# Designing a minibinder for a DUF4248 protein

The target is a DUF4248 domain-containing protein from Bacteroides graminisolvens.

Target sequence: MTNKTQVTEHLSGCLPIKKIAAMFFPYYCTSRPQIKALHQKINENTNLAQRLSDAGFQATSTWLTPQQIALIFEEWGDPNSYNLKNHTNR

Starting binder sequence: SARAARRELRELFGGSGDMSDSLIDVLTERERRSKSPSDRAMARFYREKVEAARAAGVKVGPDDFNLLELSQLIEIKRRLAAAQ

Predicted complex (target, then binder):
Amino acid sequence: MTNKTQVTEHLSGCLPIKKIAAMFFPYYCTSRPQIKALHQKINENTNLAQRLSDAGFQATSTWLTPQQIALIFEEWGDPNSYNLKNHTNR
Amino acid sequence: SARAARRELRELFGGSGDMSDSLIDVLTERERRSKSPSDRAMARFYREKVEAARAAGVKVGPDDFNLLELSQLIEIKRRLAAAQ
């Protein structure tokens, strides 16, 4: 891993929308349906959609700012929150 | 809200306790009935995870899911009930 990639990630704090979409929709094989599903679920949630818009999100956005990412995680919770692999009881 | 969604999931999938069997039944039926490859992929993904938990003796309940997952599971159950 090169310093150029690491510097880019640190400076922006932003992530490509496809990375966030892959976190929430891991059961799709490619980024296209993952991003489509992310947009669909945001649009179905009027409160989340408005909060994201207030934070600068647009339908044409290809990147998410740290604030926008935080809003999504706050609304939906951890993308893969349930833990069935390690015999963890609730 | 997540609290309301968790309550609704418990009511739809048989109350308190381990929901593994009812989740597996519902997700199996969703995978069999849906003509959407995306819906089948999602149903299979969660069915396999719940089956692995059941095989390991791990109880599955509403607190194991985020709000997006809760809403998807609730929608699936409601659609199957409406189709009967």
């Amino acid at each position: 891993m090169t310093n150029k990639t690491q510097v880019t990630e640190h400076l922006s704090g932003c992530l490509p929308i496809k990375k966030i979409a892959a976190m929430f929709f891991p059961y799709y094989c490619t980024s296209r349906p993952q991003i489509k599903a992310l947009h669909q679920k945001i649009n179905e949630n009027t409160n989340l959609a408005q909060r994201l818009s207030d934070a600068g999100f647009q339908a044409t956005s290809t990147w998410l700012t740290p604030q926008q990412i935080a809003l999504i995680f706050e609304e939906w919770g951890d993308p893969n929150s349930y833990n069935l692999k390690n015999h963890t009881n609730r | 809200s997540a609290r309301a969604a968790r309550r609704e999931l418990r009511e739809l999938f048989g109350g308190s306790g381990d929901m593994s069997d009812s989740l597996i039944d519902v997700l199996t039926e969703r995978e069999r009935r849906s003509k959407s490859p995306s819906d089948r992929a999602m149903a299979r993904f969660y069915r396999e995870k719940v089956e692995a938990a059941r095989a390991a003796g791990v109880k599955v309940g509403p607190d194991d899911f985020n709000l997006l997952e809760l809403s998807q599971l609730i929608e699936i159950k409601r659609r199957l009930a409406a189709a009967q």

Every structure and binding change here is a computational prediction, unconfirmed by measurement.

## Candidate 1

Binder F45 rests against target P26 and Y27, A56 grazes target H87, and L68 nestles among target F24, F25, K41 and W76. What do F45K, A56S and L68E do?

Prediction: Computed binding goes down sharply, with no reliable pose. Putting charges at two hydrophobic contacts is the likely cause.

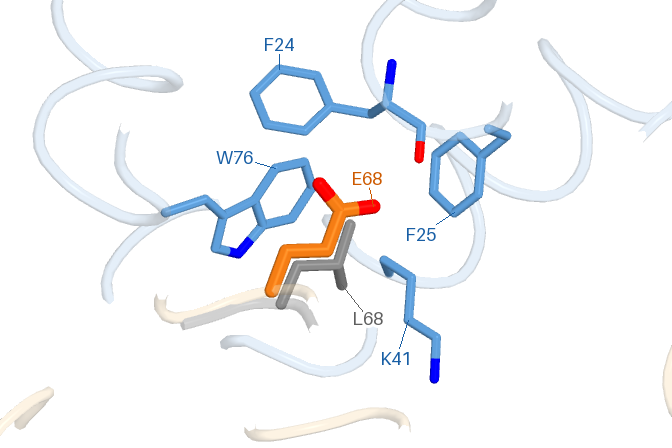
L68E, overlaid on the parent's pose, with target F24, F25, K41 and W76 (old side chain gray, new orange, target blue). Only one of the repeated predictions is pictured each time, with dashes for its possible hydrogen bonds; the text counts only contacts that most of the models share.

## Candidate 2

Binder loop residues D64 and F65 only brush target Y82. How does the pair D64N and F65L fare?

Prediction: It ranks far lower and cannot be placed confidently. Such light contacts do not explain the loss.

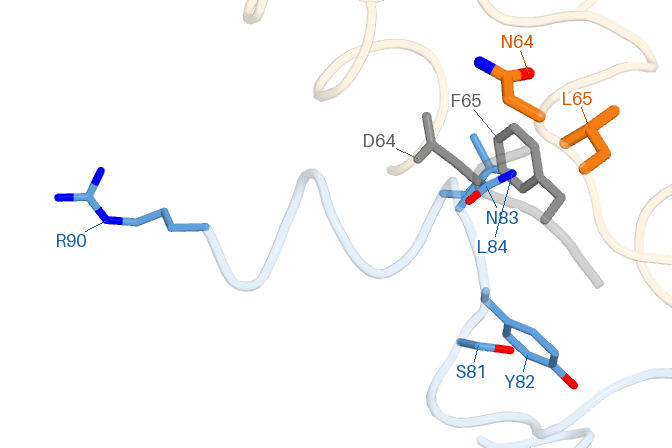
D64N and F65L near target S81, Y82, N83 and L84.

## Candidate 3

Binder A41 grazes target Y27, D64 grazes Y82, and L67 meets W76 through both packing and a backbone hydrogen bond. What follows from A41R, D64N and L67V?

Prediction: The modelled interface deteriorates. Binder R41 reaches target Y27 and C29, N64 meets L84, and V67 keeps both links to W76. However, the binder shifts and its N66 leaves target G77, which may offset the gains.

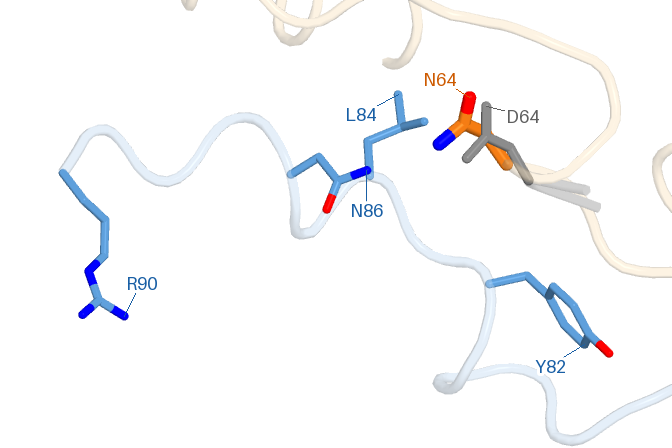
D64N near target Y82, L84 and N86.

## Candidate 4

Binder Y46 leans on target Y27, G61 has no lasting contact, and L67 holds W76. Where do Y46T, G61L and L67I leave the design?

Prediction: It comes out far behind, without a dependable pose. Losing an aromatic contact, stiffening the loop or reshaping position 67 could each contribute.

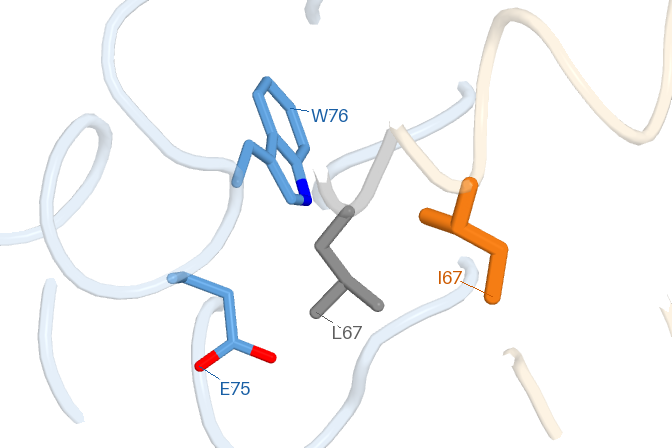
L67I beside target E75 and W76.

## Candidate 5

Target Y27 is touched lightly by binder A41 and more fully by M42. What happens with A41R and M42Y?

Prediction: Predicted affinity is higher, and this becomes the parent. Both new side chains pack against target Y27, whose ring plausibly suits a long arginine and another aromatic. The gain comes despite binder N66 losing its packing on target G77 and Q72 its hydrogen bond to Y27.

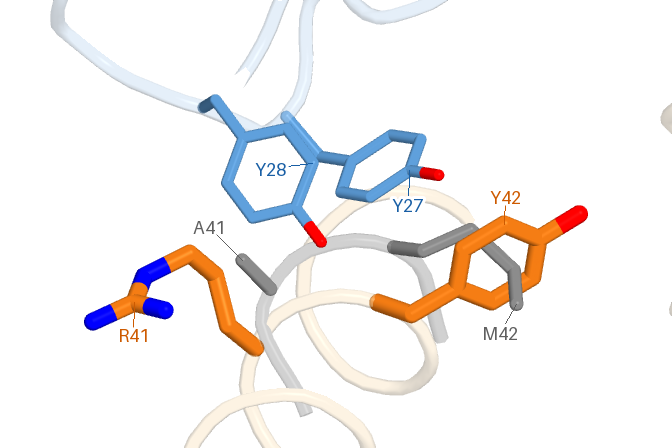
A41R and M42Y with target Y27 and Y28.

## Candidate 6

Binder V58 contacts target H87, D64 skims Y82 and N83, and L67 holds W76. What is the effect of V58L, D64G and L67I?

Prediction: The candidate ranks much lower, and its placement is uncertain. Isoleucine at 67 again accompanies a loss, though glycine may also loosen the loop.

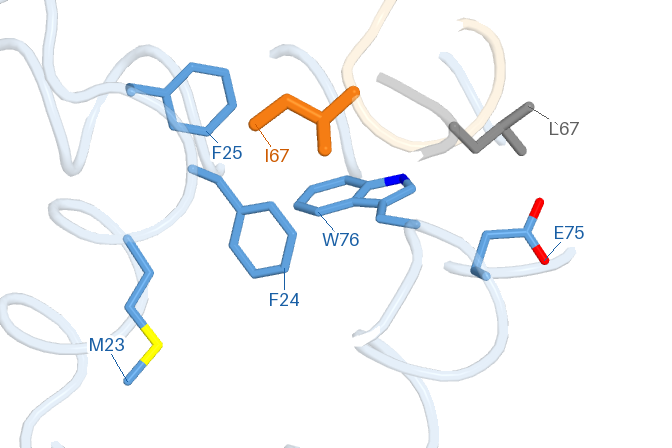
L67I with target F24, F25, E75 and W76.

## Candidate 7

Binder A52 has no regular target partner, D64 skims target Y82 and N83, and L67 holds W76. How do A52R, D64N and L67V compare with the parent?

Prediction: Computed binding goes up, and all three carry forward. Binder R52 makes no steady contact, N64 brushes target Y82, and V67 preserves the W76 links, so contacts do not explain the gain. Candidate 3 shared D64N and L67V but lacked Y42 and R52, suggesting that context matters.

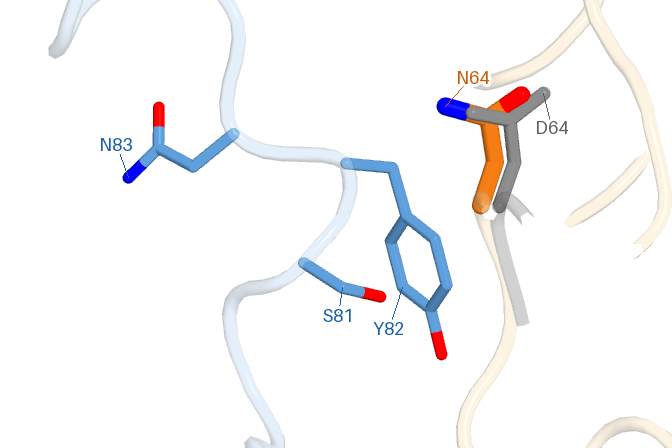
D64N near target S81, Y82 and N83.

## Candidate 8

Binder F65 grazes target Y82, V67 holds W76, and L68 fills the pocket of F24, F25, K41 and W76. What comes of F65V, V67I and L68Y?

Prediction: Predicted affinity is much lower, with no trustworthy pose. Tyrosine may fit the pocket poorly, but isoleucine at 67 is also suspect.

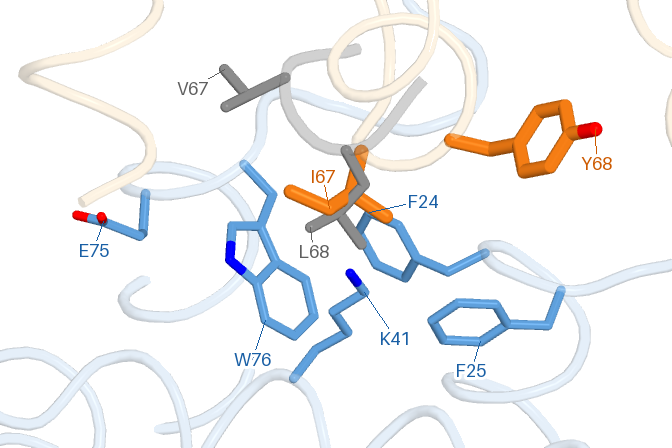
L68Y and V67I with target F24, F25, K41 and W76.

## Candidate 9

Binder D63 makes no steady contact, while L68 occupies the target's F24/F25 pocket. What do the conservative changes D63E and L68M bring?

Prediction: The design falls far behind and finds no convincing pose. Methionine is hydrophobic too, so the pocket may need leucine's branched shape, although D63E could contribute.

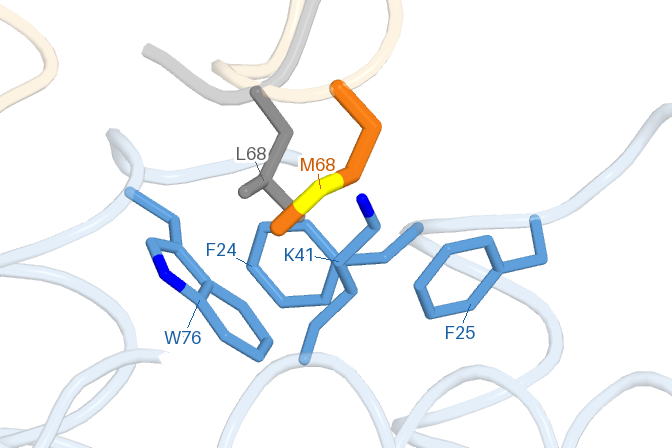
L68M among target F24, F25, K41 and W76.

## Candidate 10

Binder N64 and F65 lie at the fringe of target Y82. How does the loop respond to N64L and F65Y?

Prediction: Computed binding drops steeply, and the pose is unreliable. The slight original contacts offer no explanation; an altered loop shape is possible.

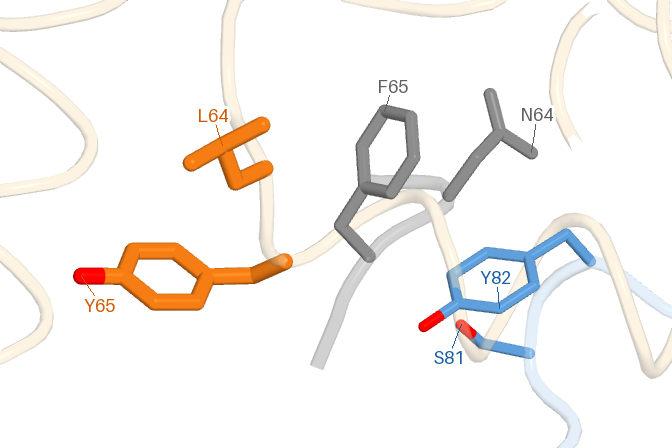
N64L and F65Y, overlaid on the parent's pose, near target S81 and Y82.

## Candidate 11

Binder R41 lies against target Y27 and Y28, while N66 lightly touches F24, W76, G77, P79 and Y82. What results from R41S and N66Q?

Prediction: The modelled interface deteriorates greatly. Binder S41 only grazes target Y27, although Q66 now packs against F24 and S38 against Y28. Serine is probably too short to replace arginine's coverage of the rings, and the longer glutamine may also fit poorly.

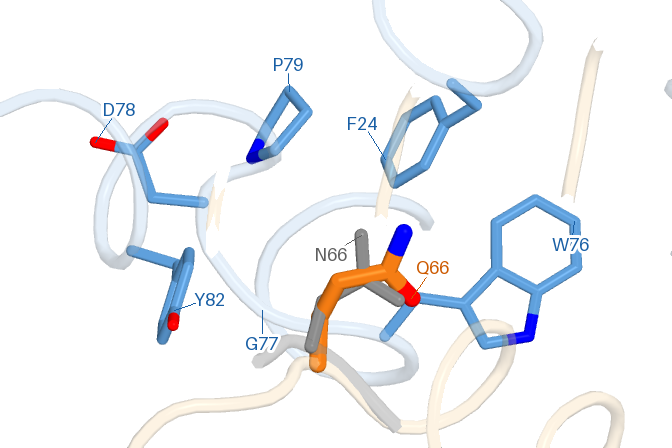
N66Q with target F24, W76, G77, P79 and Y82.

## Candidate 12

Binder S38 brushes target Y28, K49 lacks a steady partner, and L68 sits in the F24/F25 pocket. How do S38D, K49E and L68T fare?

Prediction: They rank far lower, leaving no credible pose. Small, polar threonine probably underfills the pocket, and the added negative charges may also matter.

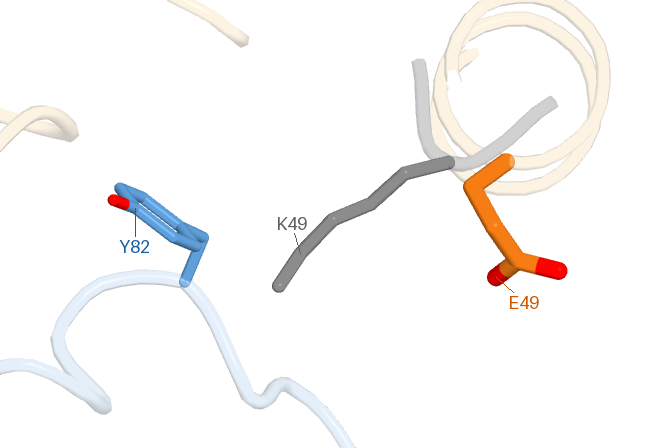
K49E, overlaid on the parent's pose, near target Y82.

## Candidate 13

Binder V50 and S71 have no lasting target contacts, and F65 grazes target Y82. What happens with V50L, F65L and S71D?

Prediction: The candidate comes out ahead and becomes the parent. The pose shifts, and binder L50, L65, A53, V58 and V60 all close around target Y82, while D71 makes no steady contact. Sheltering that ring probably supplies the gain. F65L accompanied a large loss in candidate 2, so it may depend on its surroundings.

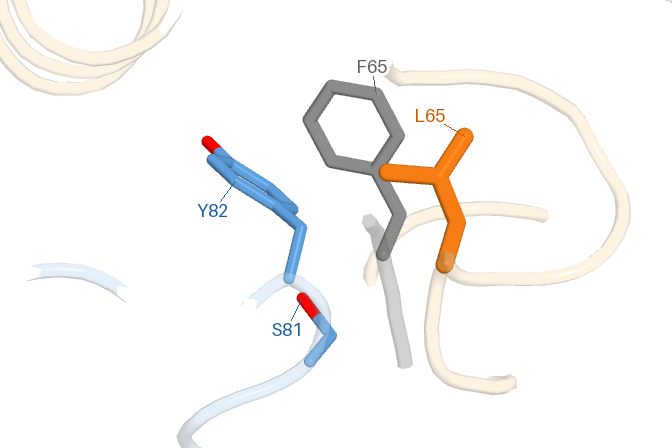
F65L beside target S81 and Y82.

## Candidate 14

Binder N66 now contacts target G77 and hydrogen-bonds to the D78 backbone, while L68 remains in its pocket. What do N66S and L68E do?

Prediction: Predicted affinity is far lower, with no settled pose. Burying glutamate among aromatics is likely costly even beside target K41, and serine may not reach D78.

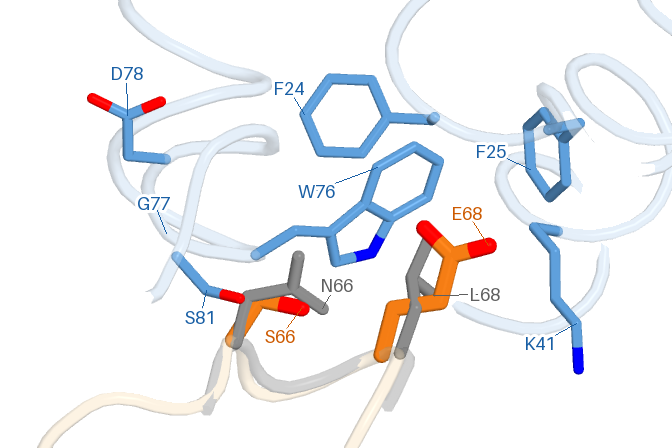
L68E and N66S, overlaid on the parent's pose, with target F24, F25, K41, W76, G77 and D78.

## Candidate 15

Binder L50 and V60 flank target Y82, and E69 hydrogen-bonds to target S81. What follows from L50F, V60I and E69Q?

Prediction: Computed binding goes down substantially. Binder F50 still meets target Y82, but I60, A53 and V58 lose their packing there. Binder Q69 merely brushes target P79, and N66 loses its D78 bond, though the N64 backbone gains one to S81. Larger side chains may pry the cluster open.

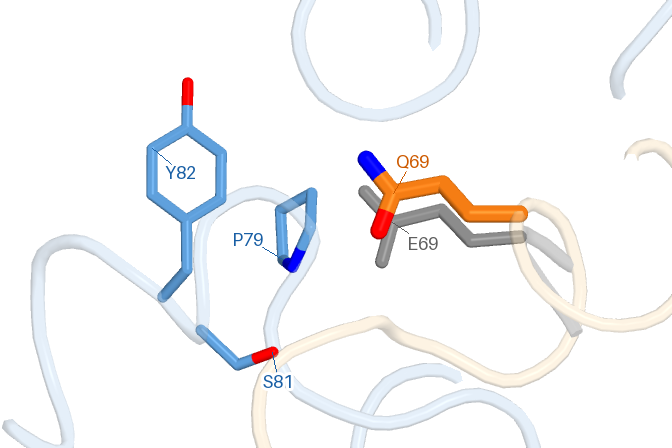
E69Q near target P79, S81 and Y82.

## Candidate 16

Binder F45 covers target P26 and Y27, and Y46 also contacts Y27. How do F45M and Y46F compare?

Prediction: This pair ranks much lower. Binder M45 keeps both contacts, but F46 and R41 lose target Y27, and N66 loses G77 and D78. New hydrogen bonds, from binder K49 to target Y82 and the N64 backbone to S81, apparently cannot compensate. The original ring and hydroxyl may help seat the helix.

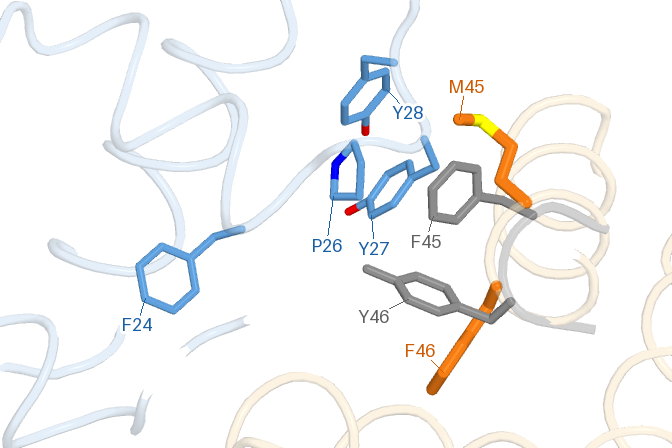
F45M and Y46F with target F24, P26, Y27 and Y28.

## What this target wants

Candidate 13 is the best overall, ranking far above the start with a confidently predicted interface. It carries A41R, M42Y, V50L, A52R, D64N, F65L, L67V and S71D.

Final binder sequence: SARAARRELRELFGGSGDMSDSLIDVLTERERRSKSPSDRRYARFYREKLERARAAGVKVGPDNLNVLELDQLIEIKRRLAAAQ

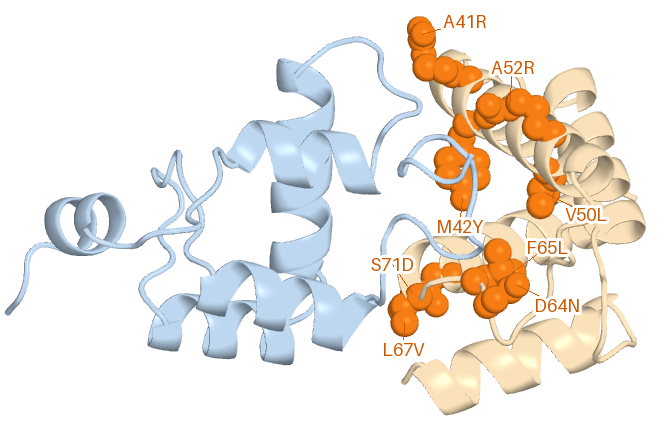
The final complex, with the target pale blue, the binder pale orange and changed side chains as orange spheres.

Because changes came in groups, individual preferences remain inferences. Around target P26, Y27 and Y28, the predictions favor long or aromatic binder side chains: R41, Y42, F45 and Y46. Around target Y82, they favor an aliphatic cradle of binder L50, A53, V58, V60 and L65, bordered by K49.

For the pocket of target F24, F25, K41 and W76, they favor leucine at binder position 68; every candidate replacing it ranked far lower. Beside it, they favor preserving hydrogen bonds from binder V67 to the target W76 backbone, N66 to the D78 backbone and E69 to S81.

The predictions argue against isoleucine at binder position 67, shortening R41, replacing F45, Y46 or N66, and adding bulk to the finished cradle around target Y82.